Q: A tryptophan sits in a long helix of this target, an ArsR/SmtB family transcription factor from Alphaproteobacteria. What are the sequences?

Target: MPNQDAHVAKMFHAMGDATRLGVVERLARGPAPVGELFGAVSMTLPSFLQHLRLLEDCGIIQSEKVGRVRTCSLQPDGLSAAKSWIDVQRSAWASRLEALEDYVAEASRNDPGKDRHG

Starting binder: SSSENIKKAKEYLKKFKEVSKKLFKALDKLFENGFNPKKYKEFMELFNEAKSYFSKVSDYIKKIDKDLSDEIKKILKEFDKIFSQ

Computed backbone of the complex, before any changes:
């Protein structure tokens, strides 16, 4: 399978930008044409379209052109897949954290400068 | 000292564990009833707090033992991938 940790990190960071989060917030209320989304920001169109492309490449949004209008919407399959993946990763996170705790506890037990060594 | 590094690693690991629980609860809220972007800012605050505590955990663990096992090195690298991307 592809590197799932890198995919999750990309999705989190994709929404960490104020422009991209604003787009996602608007689309949570329903689809919107690119022109409406662009009208809410202060940047060049090429720069704005790169933000939309990044969201689309990460599977957060989708777009469709009907006539002259390109309309964006949230991508429900991508968001649902991300949630499912995160739910699976929850136990791996817990196991890794526990392993670090065990390591530090063992280091503490074996510390020659500690009275608790006995 | 080694004893101080161990003490600090324990301290930040406890904080990292506590914030991780809050982070996953915030993630659940982010996806509750679909996707709720109003919960994203709270989620990201917790994500950044977790990142900060993990950075401290990693720094102090590396100071305890310069020759870490492959298992621990891999675990640190996997968390780094999540937080550094």

A: That tryptophan is the target's W93, and the binder facing it has three helices. Every structure and verdict on binding here is computed, not measured. Mutations are always in the binder, and the residues they touch are the target's. Each trial modifies the template, the best design so far.

Q: The first trial makes K10S, P37A, M44L and D65E. K10 hydrogen-bonds to S108, P37 rests against E25 and A28, and M44 and D65 graze F12 and Y103. What happens?

A: It ranks about the same, so the template stays. The S108 bond and P37's contacts go, while E65 hydrogen-bonds to Y103, perhaps compensating.

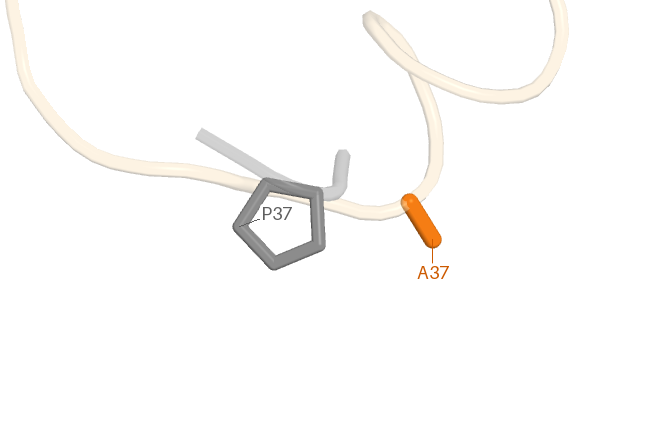
P37A, with no target residue near enough to draw; close-ups show old side chains gray, new ones orange and the target blue. Dashes in these pictures mark polar contacts in a single prediction; the text follows the consensus of the predictions, so the two can differ.

Q: And I6E, F16L, Y40L and E49S? I6 meets A107, S108 and D111, F16 meets W93 and L97, Y40 bonds to the backbone of F12, M15 and G16, and E49 has no lasting partner.

A: Again the ranking is level, and nothing is kept. E6 hydrogen-bonds to S108, L16 retains L97, and L40 touches only L21. Neither original ring seems essential.

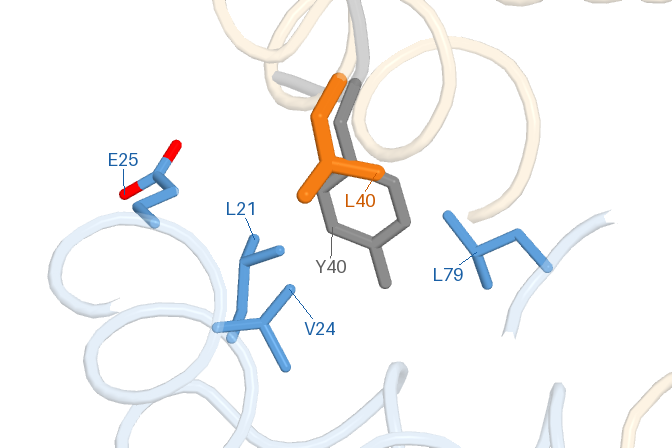
Y40L with target L21, V24, E25 and L79.

Q: Next come F16V, F54L, E78K and F79Y. F54 brushes L100, E78 pairs with R96 but lies near D5, and F79 covers W93, R96 and L100.

A: This is more likely to bind, by the model, and all four enter the template. V16 keeps L97, L54 reaches W93, and Y79 lies against W85, Q89 and W93, hydrogen-bonding to Q89. That bond may help, as may removing an acid near D5, but no mutation is isolated.

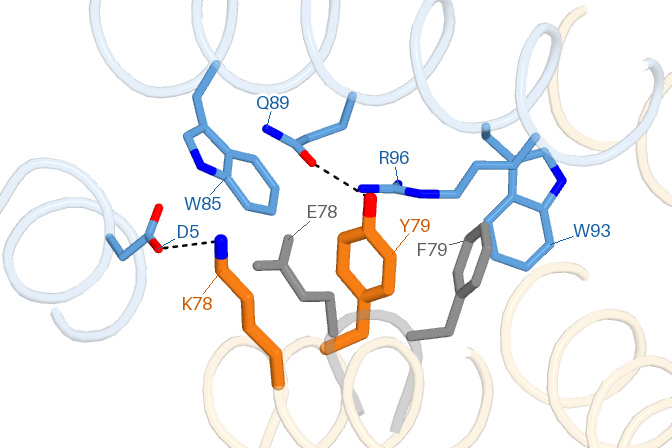
F79Y and E78K with target D5, W85, Q89, W93 and R96.

Q: What about L27S, D65E and Y79H? L27 touches I86 and R90, D65 bonds to Y103, and Y79 to Q89.

A: The design ranks far worse. S27 and E65 only skim I86 and Y103, and H79 loses hold of the target. Smaller, more polar side chains at 27 and 79 probably leave hydrophobic surface uncovered.

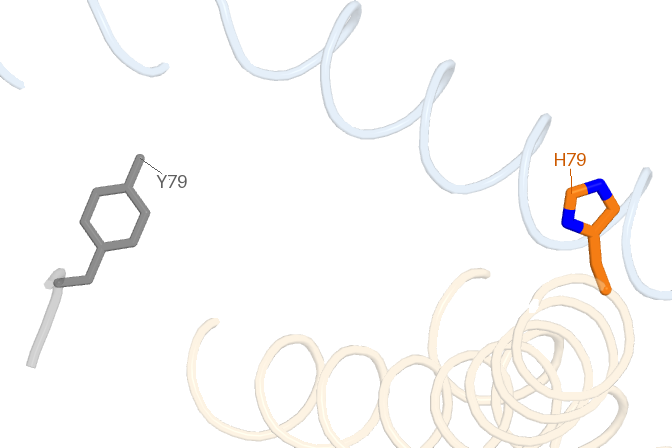
Y79H, with no target residue near enough to draw.

Q: Now L13V, F31L and F35N. L13 meets L100 and E101, F31 spans L79, A82, K83 and I86, and the loop's F35 covers M15, L21, V24 and L79.

A: Binding is much less likely, by the model. V13 keeps its partners, but L31 and N35 both lose L79, and N35 also loses V24. A polar amide may suit this greasy patch poorly.

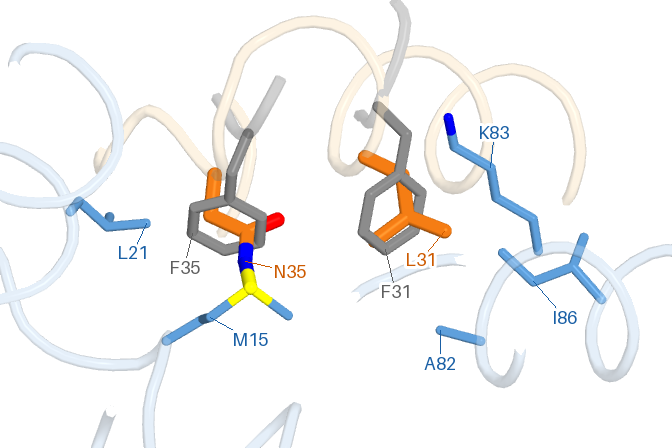
F31L and F35N with target M15, L21, A82, K83 and I86.

Q: How do F47Y, L68N and K78V fare? F47 leans on W93, L68 on L100 and Y103, and K78 grazes D5.

A: They rank worse. Y47 and N68 lose their contacts, V78 skims A92 and W93, and the binder's Y79 drops its Q89 bond. Reduced hydrophobic cover of the long helix is a plausible cause.

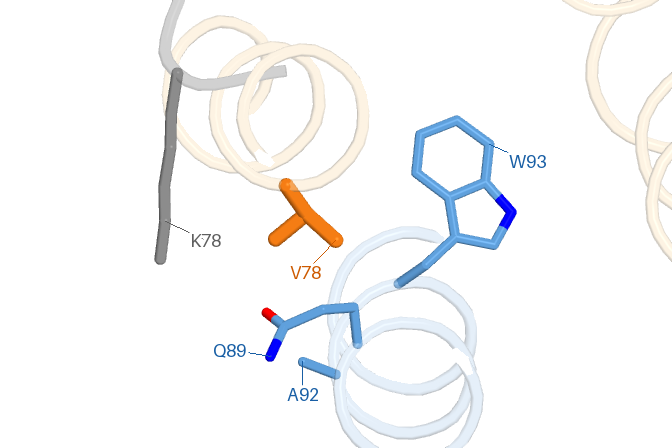
K78V with target Q89, A92 and W93.

Q: Then V16F, F35D, L68I and K78E? V16 touches L97, F35 the patch around M15, L68 both L100 and Y103, and K78 lies near D5.

A: That combination ranks far worse. F16 regains W93, but I68 loses L100, E78 finds no partner, and D35 merely brushes E25. A carboxylate between hydrophobic residues and another acid is probably costly.

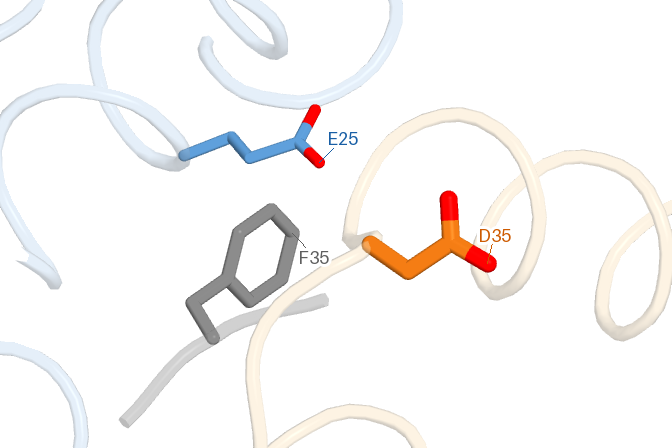
F35D with target E25.

Q: Consider I6V, F24V, I72V and I82L. I6 meets A107, S108 and D111, F24 meets R90, W93 and A94, I72 meets L100, and I82 meets D5, A9 and W85.

A: The result is far less likely to bind, by the model, which cannot place it reliably. New contacts are therefore unknown, though shrinking several hydrophobic side chains together may leave gaps.

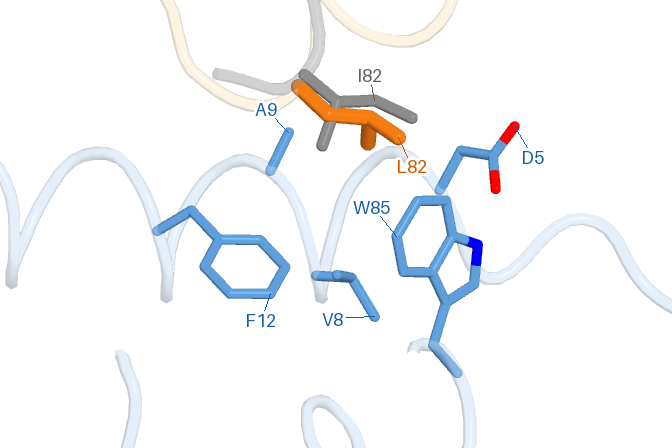
I82L with target D5, V8, A9, F12 and W85.

Q: What of K10T, F24L and D28E? K10 rests on V104, F24 on R90, W93 and A94, and D28 forms a salt bridge with R90.

A: This ranks worse. T10 hardly reaches V104, L24 loses A94, and E28 gives up the bridge. The charge is unchanged, so the pairing with R90 seems sensitive to geometry.

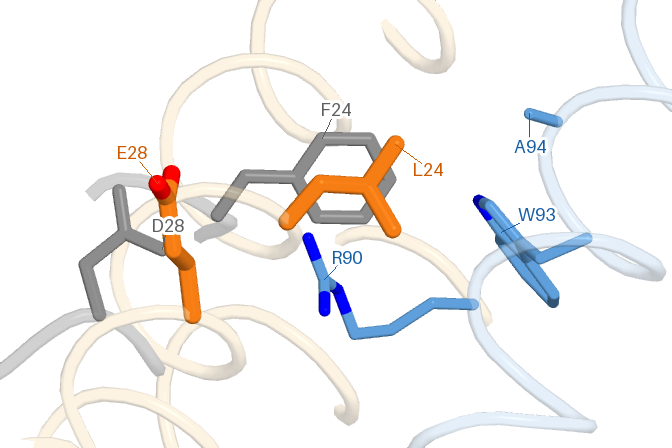
F24L and D28E with target R90, W93 and A94.

Q: And F24W, A50P and I82K? F24 sits by R90, W93 and A94, A50 grazes W93, and I82 touches D5, A9 and W85.

A: The ranking is far worse, although K82 gains a salt bridge with D5 and P50 meets W93. W24 loses A94. Proline may distort the binder's second helix, and lysine may be too polar beside W85.

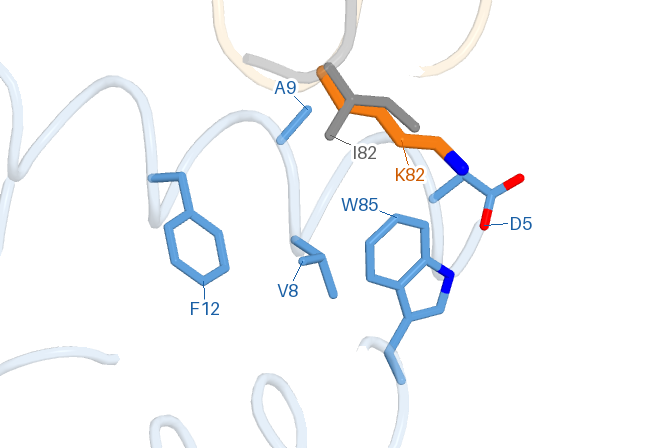
I82K with target D5, V8, A9, F12 and W85.

Q: Next are S3F, F47Q and F83Y. S3 brushes D111, F47 touches W93, and F83 lies against F12 and W85.

A: By the model, binding is far less likely, and no trustworthy arrangement emerges. Adding polar groups beside the target's aromatic rings could be responsible, but there are no contacts to confirm it.

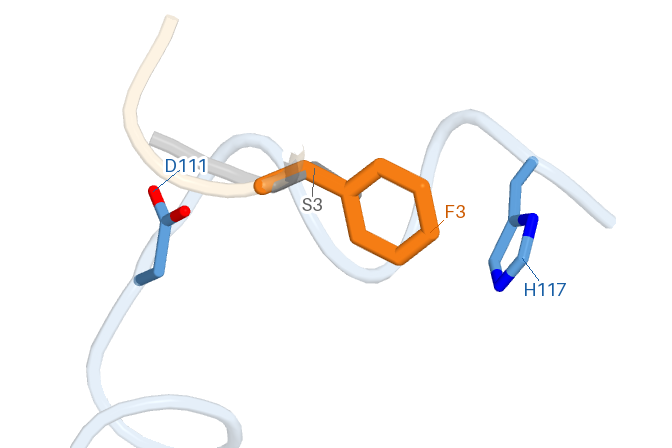
S3F with target D111 and H117.

Q: What follows from S2I, G34L and Y40R? S2 grazes D111, G34 has no regular partner, and Y40 touches F12 and bonds to its backbone.

A: The design ranks better, and all three join the template. I2 still grazes D111, L34 settles against V24 and L79, and R40 hydrogen-bonds to the backbone of F12 and M15. Leucine plausibly covers surface that glycine cannot, while arginine offers donors to backbone carbonyls. Their shares are unknown.

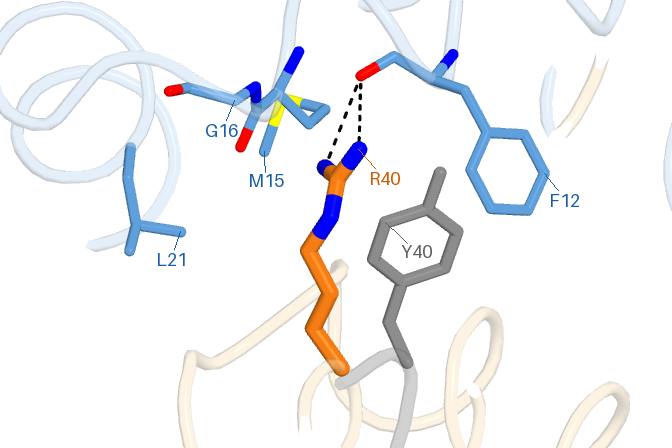
Y40R with target F12, M15, G16 and L21.

Q: Take L27V, L30T, E71Y and Y79S. L27 meets F12 and I86, L30 meets F12, E71 pairs with R96, and Y79 touches W93 and bonds to Q89.

A: It ranks far worse, with its placement uncertain. Less hydrophobic bulk around F12 and W93 and the removal of a charge pair could each contribute.

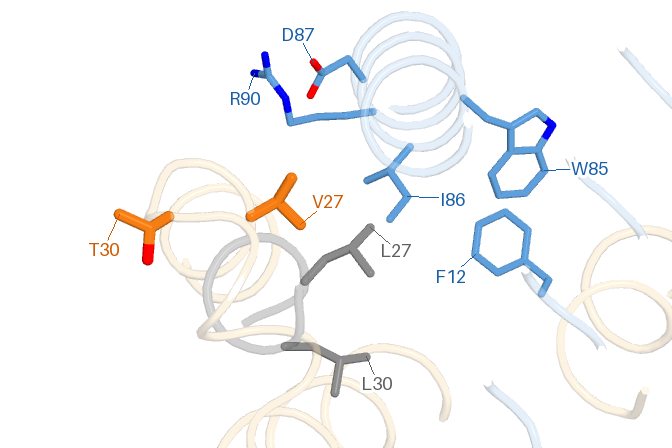
L27V and L30T with target F12, W85, I86, D87 and R90.

Q: What about A9Y, K17I, E32R and I64V? The binder's A9 skims V104, K17 touches L97 and pairs with E101, E32 has no stable contact, and I64 meets Y103.

A: This is much less likely to bind, by the model, and its position is unresolved. Isoleucine cannot form the E101 salt bridge, and tyrosine might crowd V104, but both explanations are guesses.

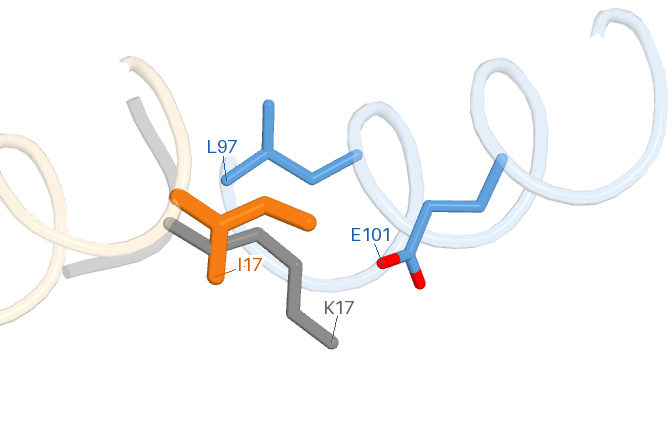
K17I with target L97 and E101, overlaid on the template's pose.

Q: And S20K, D28Q and F35M? S20 hydrogen-bonds to W93, D28 pairs with R90, and F35 covers M11, F12 and M15.

A: They rank far worse, without a dependable complex. Lysine may be too long beside W93, glutamine lacks the charge for R90, and methionine lacks a flat ring.

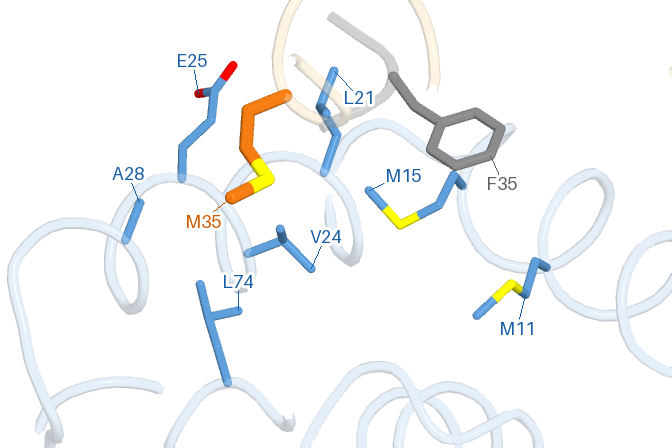
F35M with target M11, M15, L21, V24, E25, A28 and L74, overlaid on the template's pose.

Q: Now V16L, L34S and Y79F. V16 touches L97, L34 touches V24 and L79, and Y79 meets W93 and bonds to Q89.

A: The model makes binding far less likely. L16 adds W93, but S34 only skims its neighbors and F79 loses Q89. This partly undoes both earlier gains, suggesting that the leucine, the hydroxyl or both matter.

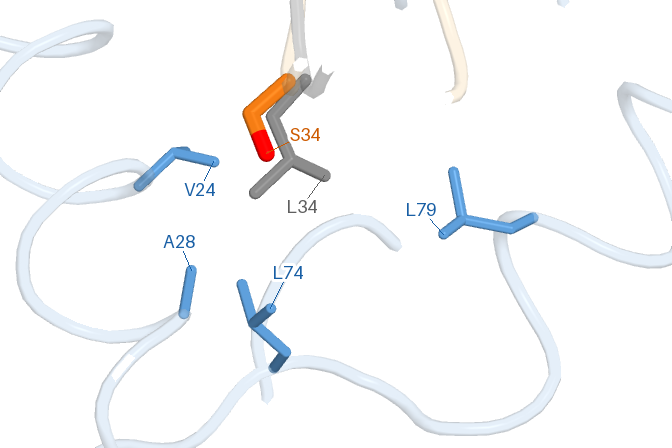
L34S with target V24, A28, L74 and L79.

Q: How about F24Y, R40H and I75M? F24 meets Q89, R90 and W93, R40 bonds to the backbone of F12 and M15, and I75 touches R96.

A: These rank far worse. M75 adds W93, but Y24 loses Q89 and H40 makes neither backbone bond. Those losses may contribute, though an earlier design with leucine at 40 holds its rank without such bonds.

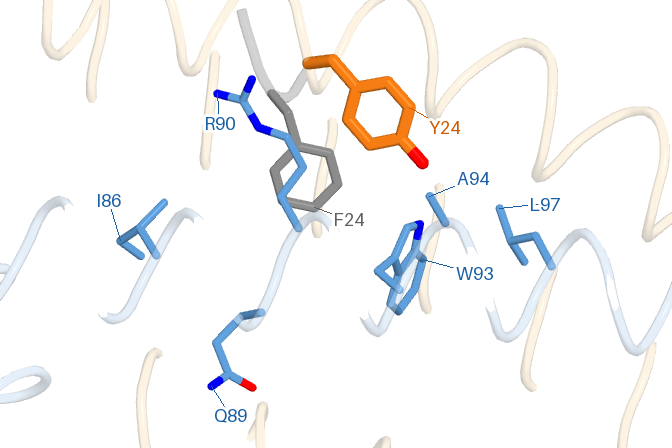
F24Y with target I86, Q89, R90, W93, A94 and L97.

Q: Which design is best overall?

A: The template carrying S2I, F16V, G34L, Y40R, F54L, E78K and F79Y. It ranks far better than the start, and its predicted interface is confident.

Final binder: SISENIKKAKEYLKKVKEVSKKLFKALDKLFENLFNPKKRKEFMELFNEAKSYLSKVSDYIKKIDKDLSDEIKKILKKYDKIFSQ

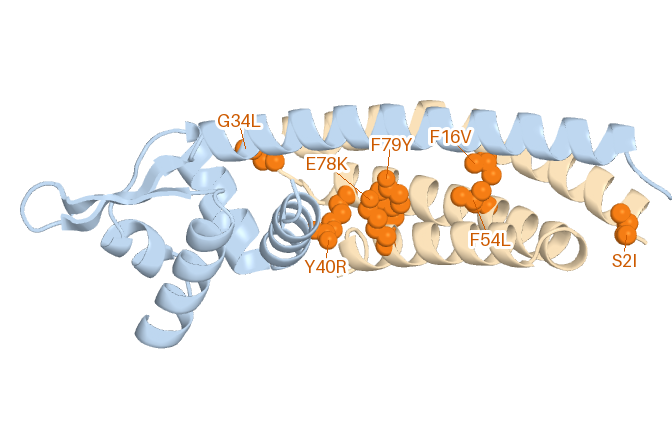
The final complex, with the target pale blue, the binder pale orange and changed side chains as orange spheres.

Q: What does this target want from a binder?

A: The predictions favor hydrophobic cover of two regions. Along the target's long helix, the binder's F24, L54 and Y79 surround W93, while L13, V16, L68 and I72 cover L97 and L100. Around the target's F12, M15, V24 and L79, the binder supplies L27, L30, F31, L34, F35 and F83.

The favored polar partners, binder first, are small S20 with W93, Y79 with Q89, D28 with R90, K17 with E101, and R40 with the backbone of F12 and M15.

The predictions disfavor replacing phenylalanine at 24 or 35, shrinking 27, 34 or 79, polar residues against the hydrophobic patches, and proline within a helix. Because mutations come in groups, each preference remains an inference.